# Mutating a nanobody against a DUF3703 protein

The target is a DUF3703 domain-containing protein from Pseudomonadota, and the sequence used may be one domain of it. The site is mostly helical and rich in aliphatic and aromatic side chains. The binder is a 125-residue nanobody, numbered sequentially along its chain.

Target: MSKFAKNIAPYITEELAKSEETLRLGDPAKAFMHLENAHILGQESTYWHVKVHYLMLLWGLKQGNSKEVFGQVIRIIGAALLTSIKGVPVGNTGGSNVSPITPMPIKPEQAEIIAKAKENA

Starting nanobody: QVQLQESGGGLVQAGGSLRLSCAASGGTSSLDIMGWFRQAPGKEREFVAASIELIREAYYADSVRGRFTISRDNAKNTVYLEMNSLKPEDTAVYYCAAVRLLSLLSSGDSALGFWGQGTQVTVSS

Computed backbone of the complex, before any changes:
């Protein structure tokens, strides 16, 4: 695991824990929002990028959302293979319904966390 | 290091059948996702089919659904693509792809993706 991946891990695992709790409490849409937050934080790490897409796949399976499952299969393959290629696409939320033309803005607190994780890497 | 070797490509007339194989070697555990992509001349590489071991499900591009079947032999670390009712539009180089999610099979913390070298499929009219 890279230094960035280790530095960002506490913030990602916090979002993943919130996603799991929110899903258990019966709010799958909010649970997915936490997965989207985790994707934004971790997309520069191959490990976290693939893991979050895998968790999005599991979410899609639980919800019976075959469109999301199919989209996440493609994204897992792309993340695992494309992160070794320069110019890795900046995907911000990772969901199948995100417009490629107008990515969701990264919140200031997310940007600061990412910047700190890179600085100490 | 996992290596993927495709075989079974060739020239076939429209309406015919081919079976592609992709054997994985050099790995220590099963691959979580194995699948097929293809690239026709002048076009971008596109998804064909994938087999996801975790959920034992297969997914297909709309253009091949009902004509192509993906299957796995986990004992041989091999994935197959059985292609029936082939059309000239199926002409492409077919690439095997695989993903290993180490965090799902062990305490590992890396995901690894692999491409094969490709095998040519040519469907004549």
């Amino acid at each position: 695991m890279s230094k960035f991946a280790k530095n960002i891990a506490p913030y990602i695992t916090e979002e993943l824990a919130k996603s799991e709790e929110t899903l258990r409490l019966g709010d799958p849409a909010k649970a997915f929002m936490h997965l989207e937050n985790a994707h934004i934080l971790g997309q520069e790490s191959t490990y976290w990028h693939v893991k979050v897409h895998y968790l999005m796949l599991l979410w899609g399976l639980k919800q019976g959302n075959s469109k999301e499952v199919f989209g996440q299969v493609i994204r897992i393959i792309g993340a695992a293979l494309l992160t070794s290629i320069k110019g890795v696409p900046v995907g911000n939320t990772g969901g199948s319904n995100v417009s490629p033309i107008t990515p969701m803005p990264i919140k200031p607190e997310q940007a600061e966390i990412i910047a700190k994780a890179k600085e100490n890497a | 290091q996992v290596q993927l070797q495709e075989s079974g490509g060739g020239l076939v007339q429209a309406g015919g059948s081919l079976r592609l194989s992709c054997a994985a070697s050099g790995g220590t555990s099963s691959l979580d996702i194995m699948g097929w992509f293809r690239q026709a001349p002048g076009k971008e590489r596109e998804f064909v089919a994938a087999s996801i071991e975790l959920i034992r499900e297969a997914y297909y591009a709309d253009s091949v659904r009902g004509r192509f079947t993906i299957s796995r032999d986990n004992a041989k670390n091999t994935v197959y693509l059985e292609m029936n009712s082939l059309k000239p539009e199926d002409t492409a180089v077919y690439y095997c792809a695989a993903v290993r999610l180490l965090s799902l099979l062990s305490s590992g913390d890396s995901a690894l993706g692999f491409w094969g070298q490709g095998t040519q499929v040519t469907v004549s009219s």

Every structure and binding effect here is a prediction, however plausible, and none is measured.

At the start, the binder's CDR1 residue I33 meets target I77, while CDR2 covers target Y54, L61, F70 and V73. CDR3 reaches target Y47, Y54, I77 and A80, and framework residues F37, F47 and W115 add nonpolar contacts with target F70, I74, I77 and L81. Each round mutates the template, meaning the best design so far, and is compared with it. All mutations are in the binder.

## Round 1: G108S

G108S in CDR3 is predicted to be beneficial and becomes the template. The glycine grazes target Y47 and the serine only grazes target M1, so direct contact explains little. Elsewhere, binder F37 and A97 gain target L81 and binder Y59 gains target V73, while binder F47 loses target F70. Serine may help indirectly by restricting the loop.

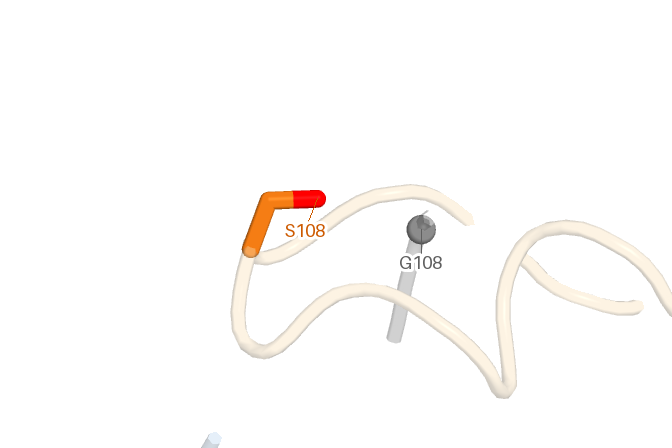
G108S, with the old binder laid onto the new pose and no target residue near enough to draw; close-ups show old side chains in gray, new ones in orange and target residues in blue. The close-ups each come from a single predicted structure, whose polar contacts are dashed; a bond that most other predictions lack is treated as absent in the text.

## Round 2: L54W/Y59Q/G113W

L54W/Y59Q/G113W is predicted to be severely damaging and is dropped. In the template, CDR2 residues L54 and Y59 lie against target Y54 and target F70 and V73, respectively, and G113 in CDR3 skims target A80 and L81. The variant cannot be placed reliably. Added bulk or the lost aromatic ring could be responsible, and this round cannot separate them.

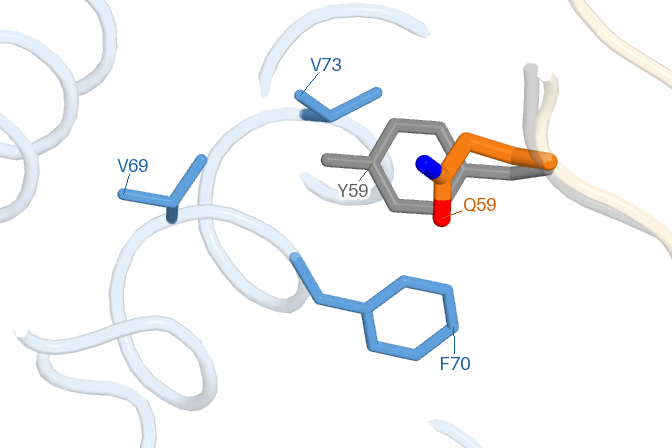
Y59Q laid onto the template's pose, with target V69, F70 and V73.

## Round 3: D109M

With D109M in CDR3, the nanobody is predicted to bind more weakly, so aspartate stays. In the template it hydrogen-bonds to the backbone of target M1. Methionine rests against target Y47 instead, and binder F37 and A97 lose target L81. The new nonpolar contact apparently fails to repay these losses.

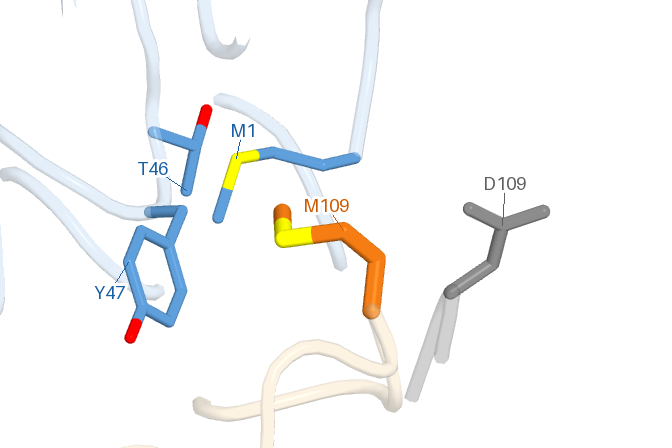
D109M with target M1, T46 and Y47, the old binder laid onto the new pose.

## Round 4: Y59K

Y59K scores below the template and is not kept. The CDR2 tyrosine spans target F70 and V73, whereas lysine holds only F70, and binder F37 also loses target L81. A flexible, charged side chain is probably a poorer cover for this hydrophobic patch than a flat ring.

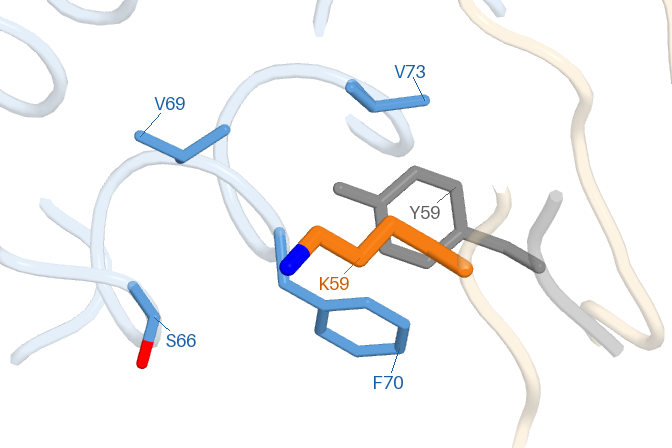
Y59K with target S66, V69, F70 and V73.

## Round 5: A50I

A50I in CDR2 makes the design less likely to bind, by the model, and is discarded. Alanine only brushes target I77, while isoleucine presses against target V73 and I77. However, binder Y59 loses target V73, and binder F37 and A97 lose target L81. The larger side chain may prop the surfaces apart at its neighbors' expense.

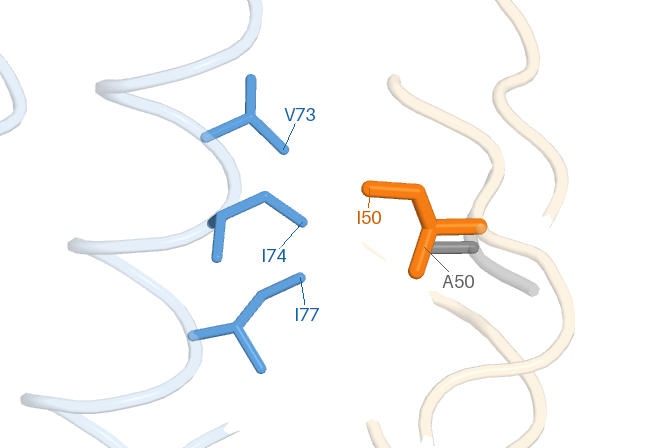
A50I with target V73, I74 and I77.

## Round 6: I33V/L104R/F114R

I33V/L104R/F114R is predicted to be strongly deleterious, and the template stands. Beforehand, binder I33 meets target I77, and F114 in CDR3 is marginally in touch with target L81. L104, also in CDR3, nestles among target Y47, V50, K51 and Y54, with a backbone hydrogen bond to Y47. The variant has no dependable pose. Arginines near nonpolar surface and target K51 are plausible culprits, but no mutation is isolated.

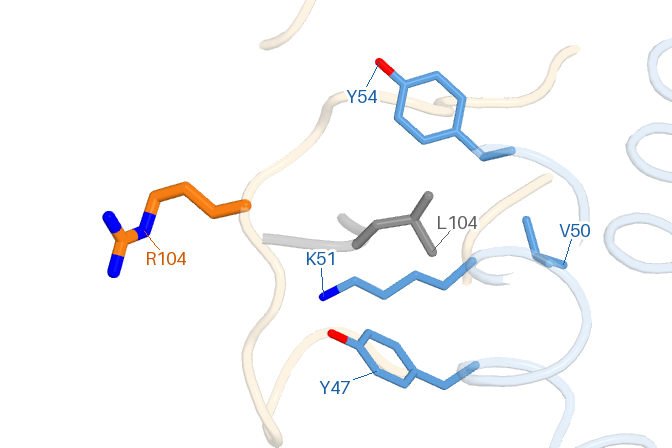
L104R laid onto the template's pose, with target Y47, V50, K51 and Y54.

## Round 7: G113I

G113I scores far below the template and is rejected. Glycine makes only glancing contact with target A80 and L81, yet isoleucine here leaves the model without a credible complex. There may be no room for a bulky side chain, or CDR3 may need glycine's backbone freedom. Either could also account for round 2, which includes G113W.

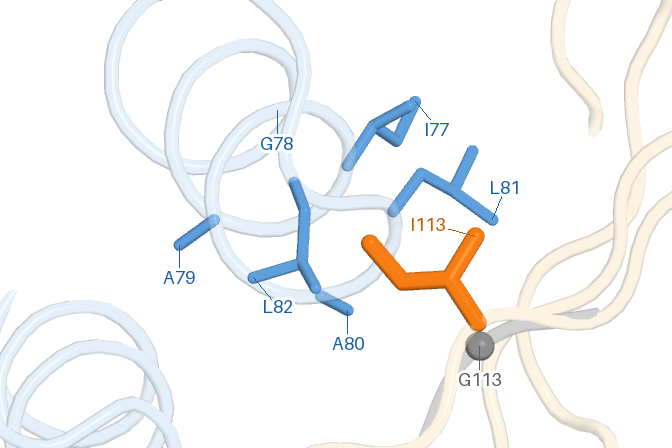
G113I laid onto the template's pose, with target I77, G78, A79, A80, L81 and L82.

## Round 8: I33L/S103V/L112M

I33L/S103V/L112M is predicted to be neutral and is not adopted. Binder L33 adds target I76 to I77, and in CDR3, M112 adds target Y47 to V50, while position 103 stays at the fringe of Y47. In the framework, R45 forms a backbone hydrogen bond with target K86, E46 leans on that lysine, and F47 regains target F70. Binder F37 and A97 lose target L81, so gains and losses may cancel.

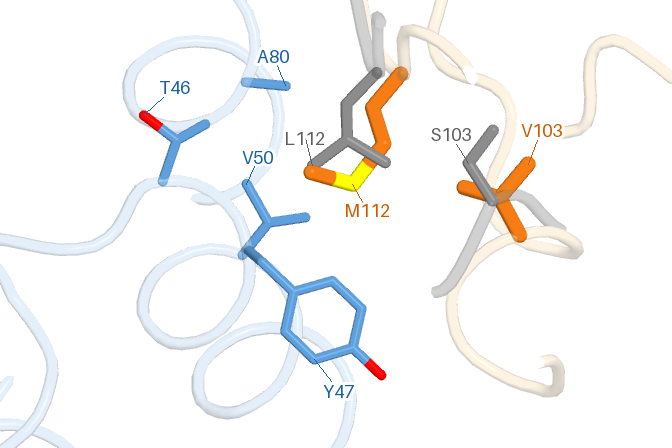
L112M and S103V with target T46, Y47, V50 and A80.

## Round 9: I52V/L101Y/L104V

I52V/L101Y/L104V is predicted to be advantageous, and all three mutations enter the template. In CDR2, V52 keeps the isoleucine's contact with target V73. In CDR3, L101 had met target Y54 and L104 had met target Y47, V50, K51 and Y54, but neither replacement holds a steady contact in this pose.

The gains are in CDR1, where D32 now lies against target Y54 and hydrogen-bonds to it, and I33 reaches target I76. The loops may have resettled, though no single mutation can be credited from this round.

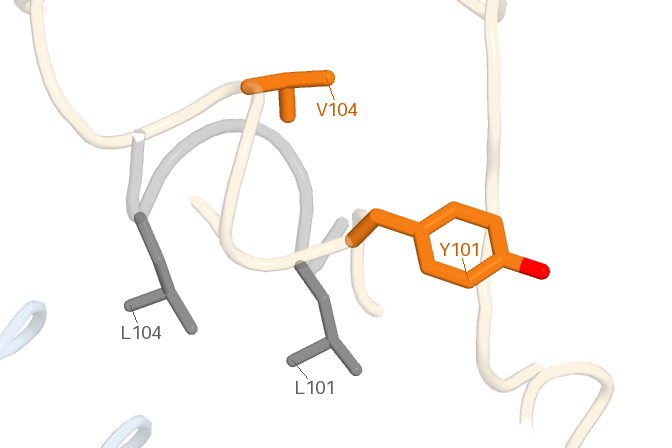
L104V and L101Y, with the old binder laid onto the new pose and no target residue near enough to draw.

## Round 10: G113L

By the model, G113L is far less likely to bind, so glycine remains. Its light touch on target A80 and L81 again gives way to a complex that cannot be placed with confidence. Leucine lacks isoleucine's branching next to the backbone, which suggests that the problem is bulk or the loss of glycine itself.

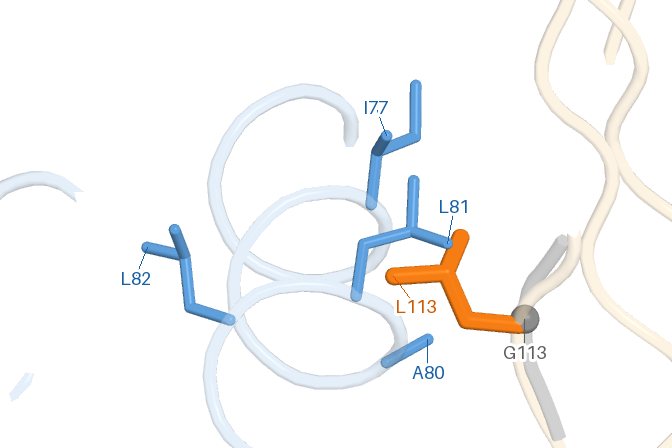
G113L laid onto the template's pose, with target I77, A80, L81 and L82.

## Round 11: D32E/S108G/F114I

D32E/S108G/F114I is predicted to be deleterious and is set aside. The longer glutamate loses both the hydrogen bond and the packing that D32 makes with target Y54. Binder positions 108 and 114 remain peripheral to target M1 and L81, respectively. New contacts from binder L102 to target Y54 and binder W115 to target T83 evidently do not compensate. D32E is the likeliest cause, though it is not tested alone.

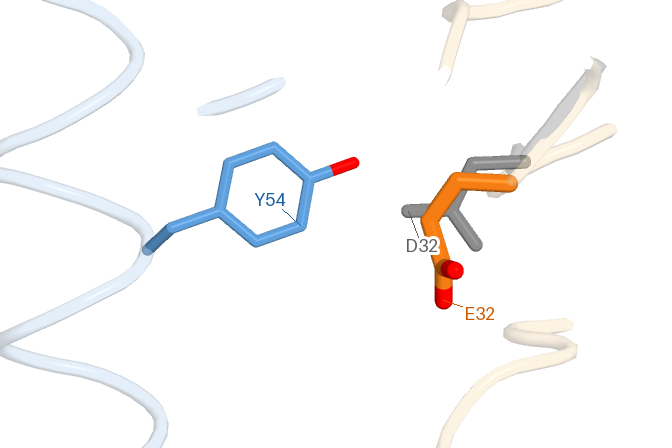
D32E with target Y54.

## Round 12: I33A

I33A is predicted to bind much more weakly and is not retained. Isoleucine lies across target I76 and I77, where alanine keeps no steady contact. Binder D32 also loses target Y54, hydrogen bond included, and binder L102 loses target Y47. Although binder Y101 picks up target I76 and binder L105 picks up target Y54, a large nonpolar residue at 33 seems necessary to seat CDR1.

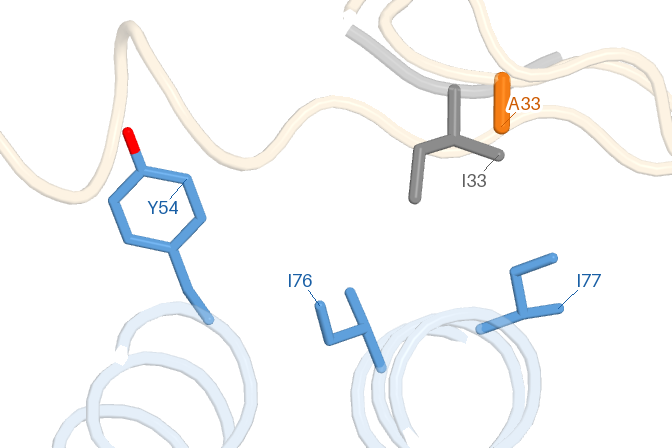
I33A with target Y54, I76 and I77.

## Round 13: S108G

The reversion S108G is predicted to be tolerated, with no clear change, and serine stays. Either residue only skims target M1. The benefit seen in round 1 thus appears to depend on the surrounding sequence, and the decline in round 11 more likely comes from D32E or F114I.

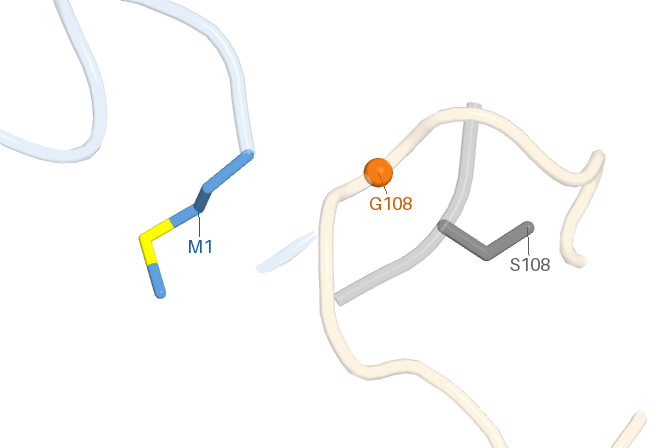
S108G with target M1.

## Round 14: S107D

S107D in CDR3 scores above the template and replaces it. Serine grazes target M1 and aspartate grazes target S2. Binder L54 gains target L58, while binder L102 loses target K51. A negative charge may suit the target's lysine-bearing N-terminal region, but no salt bridge appears, and the contacts leave the gain largely unexplained.

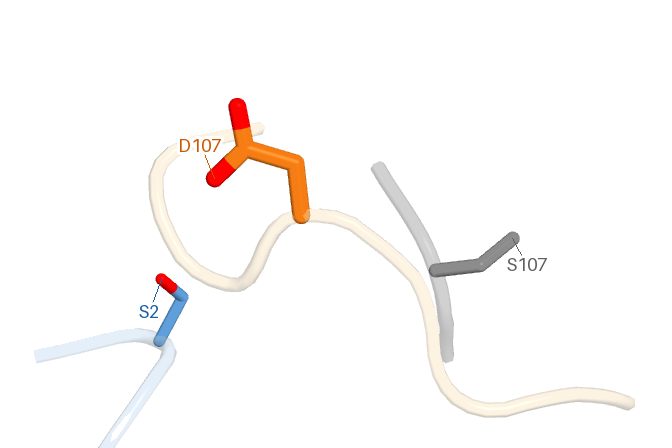
S107D with target S2, the old binder laid onto the new pose.

## Round 15: Y101L

The reversion Y101L is predicted to be damaging, so tyrosine is kept. In the current template Y101 does contact target Y54, as does the leucine. With leucine, binder V104 gains target V50 and K51 and binder L105 gains target Y54, but binder D32 loses its hydrogen bond and packing with target Y54, and binder L54 loses target L58. Tyrosine may support the arrangement that lets D32 engage, which would fit round 9.

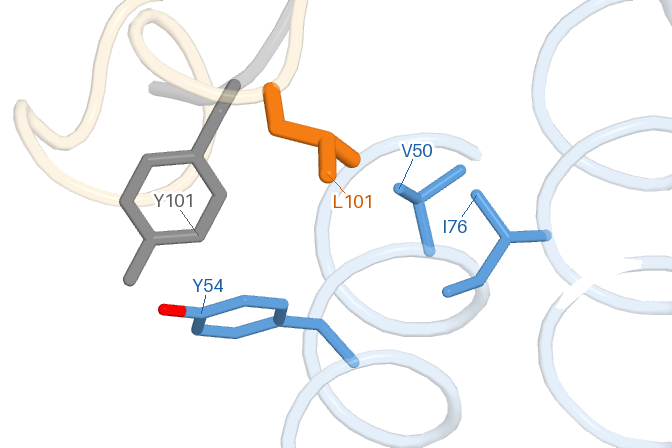
Y101L with target V50, Y54 and I76.

## Round 16: Y59F

Y59F scores level with the template, which is unchanged. Phenylalanine preserves the contacts with target F70 and V73 and adds target V69. Together with Y59K, this suggests that the ring matters and the hydroxyl is dispensable.

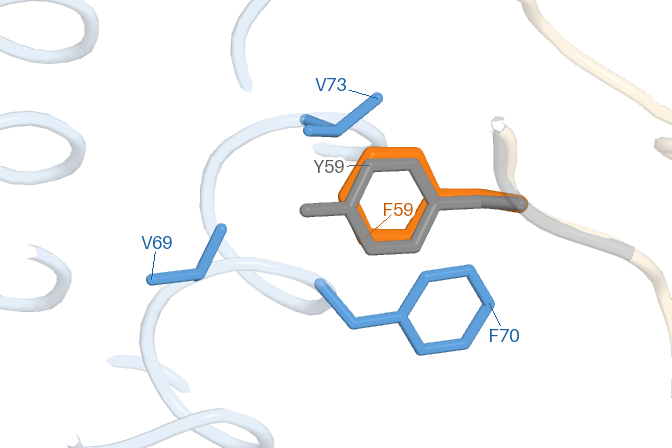
Y59F with target V69, F70 and V73.

## Round 17: I33L/Y59F/S103N

I33L/Y59F/S103N is predicted to be neutral and is not carried forward. Binder L33 keeps target I77 but loses I76, and binder F59 again covers target V69, F70 and V73. Where S103 brushes target Y47 and K51, asparagine makes a backbone hydrogen bond with K51. Binder F47 also gains target I77. These exchanges bring no net benefit, but leucine again looks acceptable at 33.

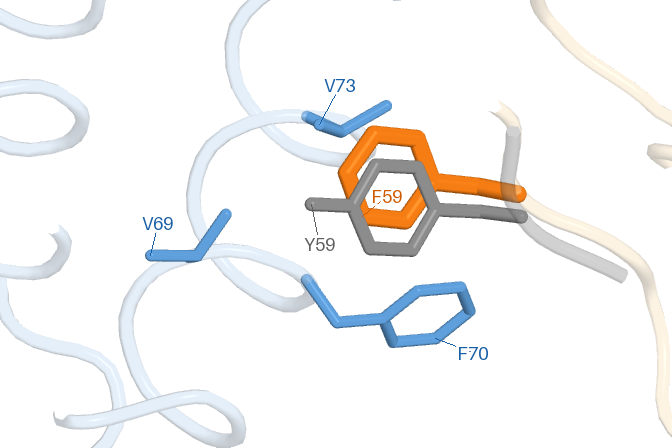
Y59F in the triple mutant, with target V69, F70 and V73.

## Round 18: L54T/L102V/S108H

L54T/L102V/S108H is predicted to be highly damaging and is dropped. Binder L54 bridges target Y54 and L58, whereas the smaller, polar threonine scarcely reaches Y54. In CDR3, position 102 extends its contacts from target Y47 to V50, K51 and Y54. H108 settles against target M1 and Y47, where serine only skims M1 and S2. Lost CDR2 packing or crowding by histidine could outweigh the additions, but neither is isolated.

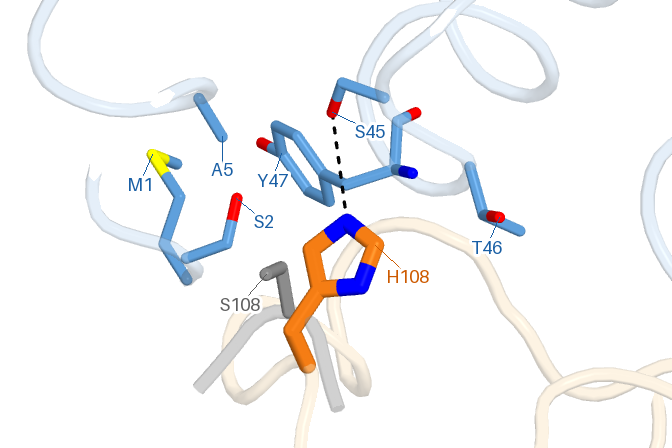
S108H with target M1, S2, A5, S45, T46 and Y47.

## The resulting design

The best design is the round 14 template, I52V/L101Y/L104V/S107D/G108S. It is predicted to bind much more tightly than the starting nanobody, and its modelled interface is moderately confident.

Final nanobody: QVQLQESGGGLVQAGGSLRLSCAASGGTSSLDIMGWFRQAPGKEREFVAASVELIREAYYADSVRGRFTISRDNAKNTVYLEMNSLKPEDTAVYYCAAVRYLSVLSDSDSALGFWGQGTQVTVSS

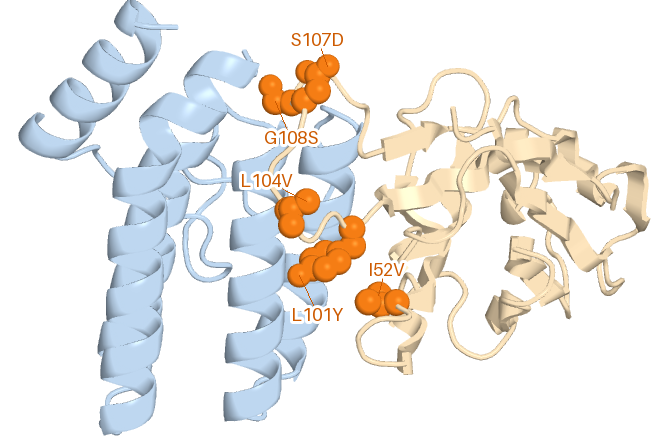
The final complex, with the target in pale blue, the binder in pale orange and side chains that differ from the start as orange spheres.

## What this target wants

The predictions favor broad hydrophobic coverage of the helices. Binder 33 needs a large aliphatic side chain, isoleucine or leucine, against target I77, and binder 59 needs an aromatic ring over target F70 and V73. Around target Y54, the preferred arrangement has D32 supplying a hydrogen bond, with Y101 and L54 alongside.

Binder F37, F47, V52, I55, V99 and W115 extend the nonpolar surface from target L57 and L61 through to L81 and I85. Binder L102 and L105 meet target Y47, and binder L112 meets target T46 and V50. Most of these positions are not varied alone, so their support is mainly structural. Near the target's N-terminus, the model prefers aspartate to serine at binder 107 and, on the earlier template, aspartate to methionine at 109.

Binder 113 is best left as glycine, whose backbone hydrogen-bonds to that of target A80 in the final model. The predictions argue against bulk at 113 or 50, alanine at 33 and lysine at 59. They also caution against adding local contacts that cost existing ones around target Y54, V73 and L81.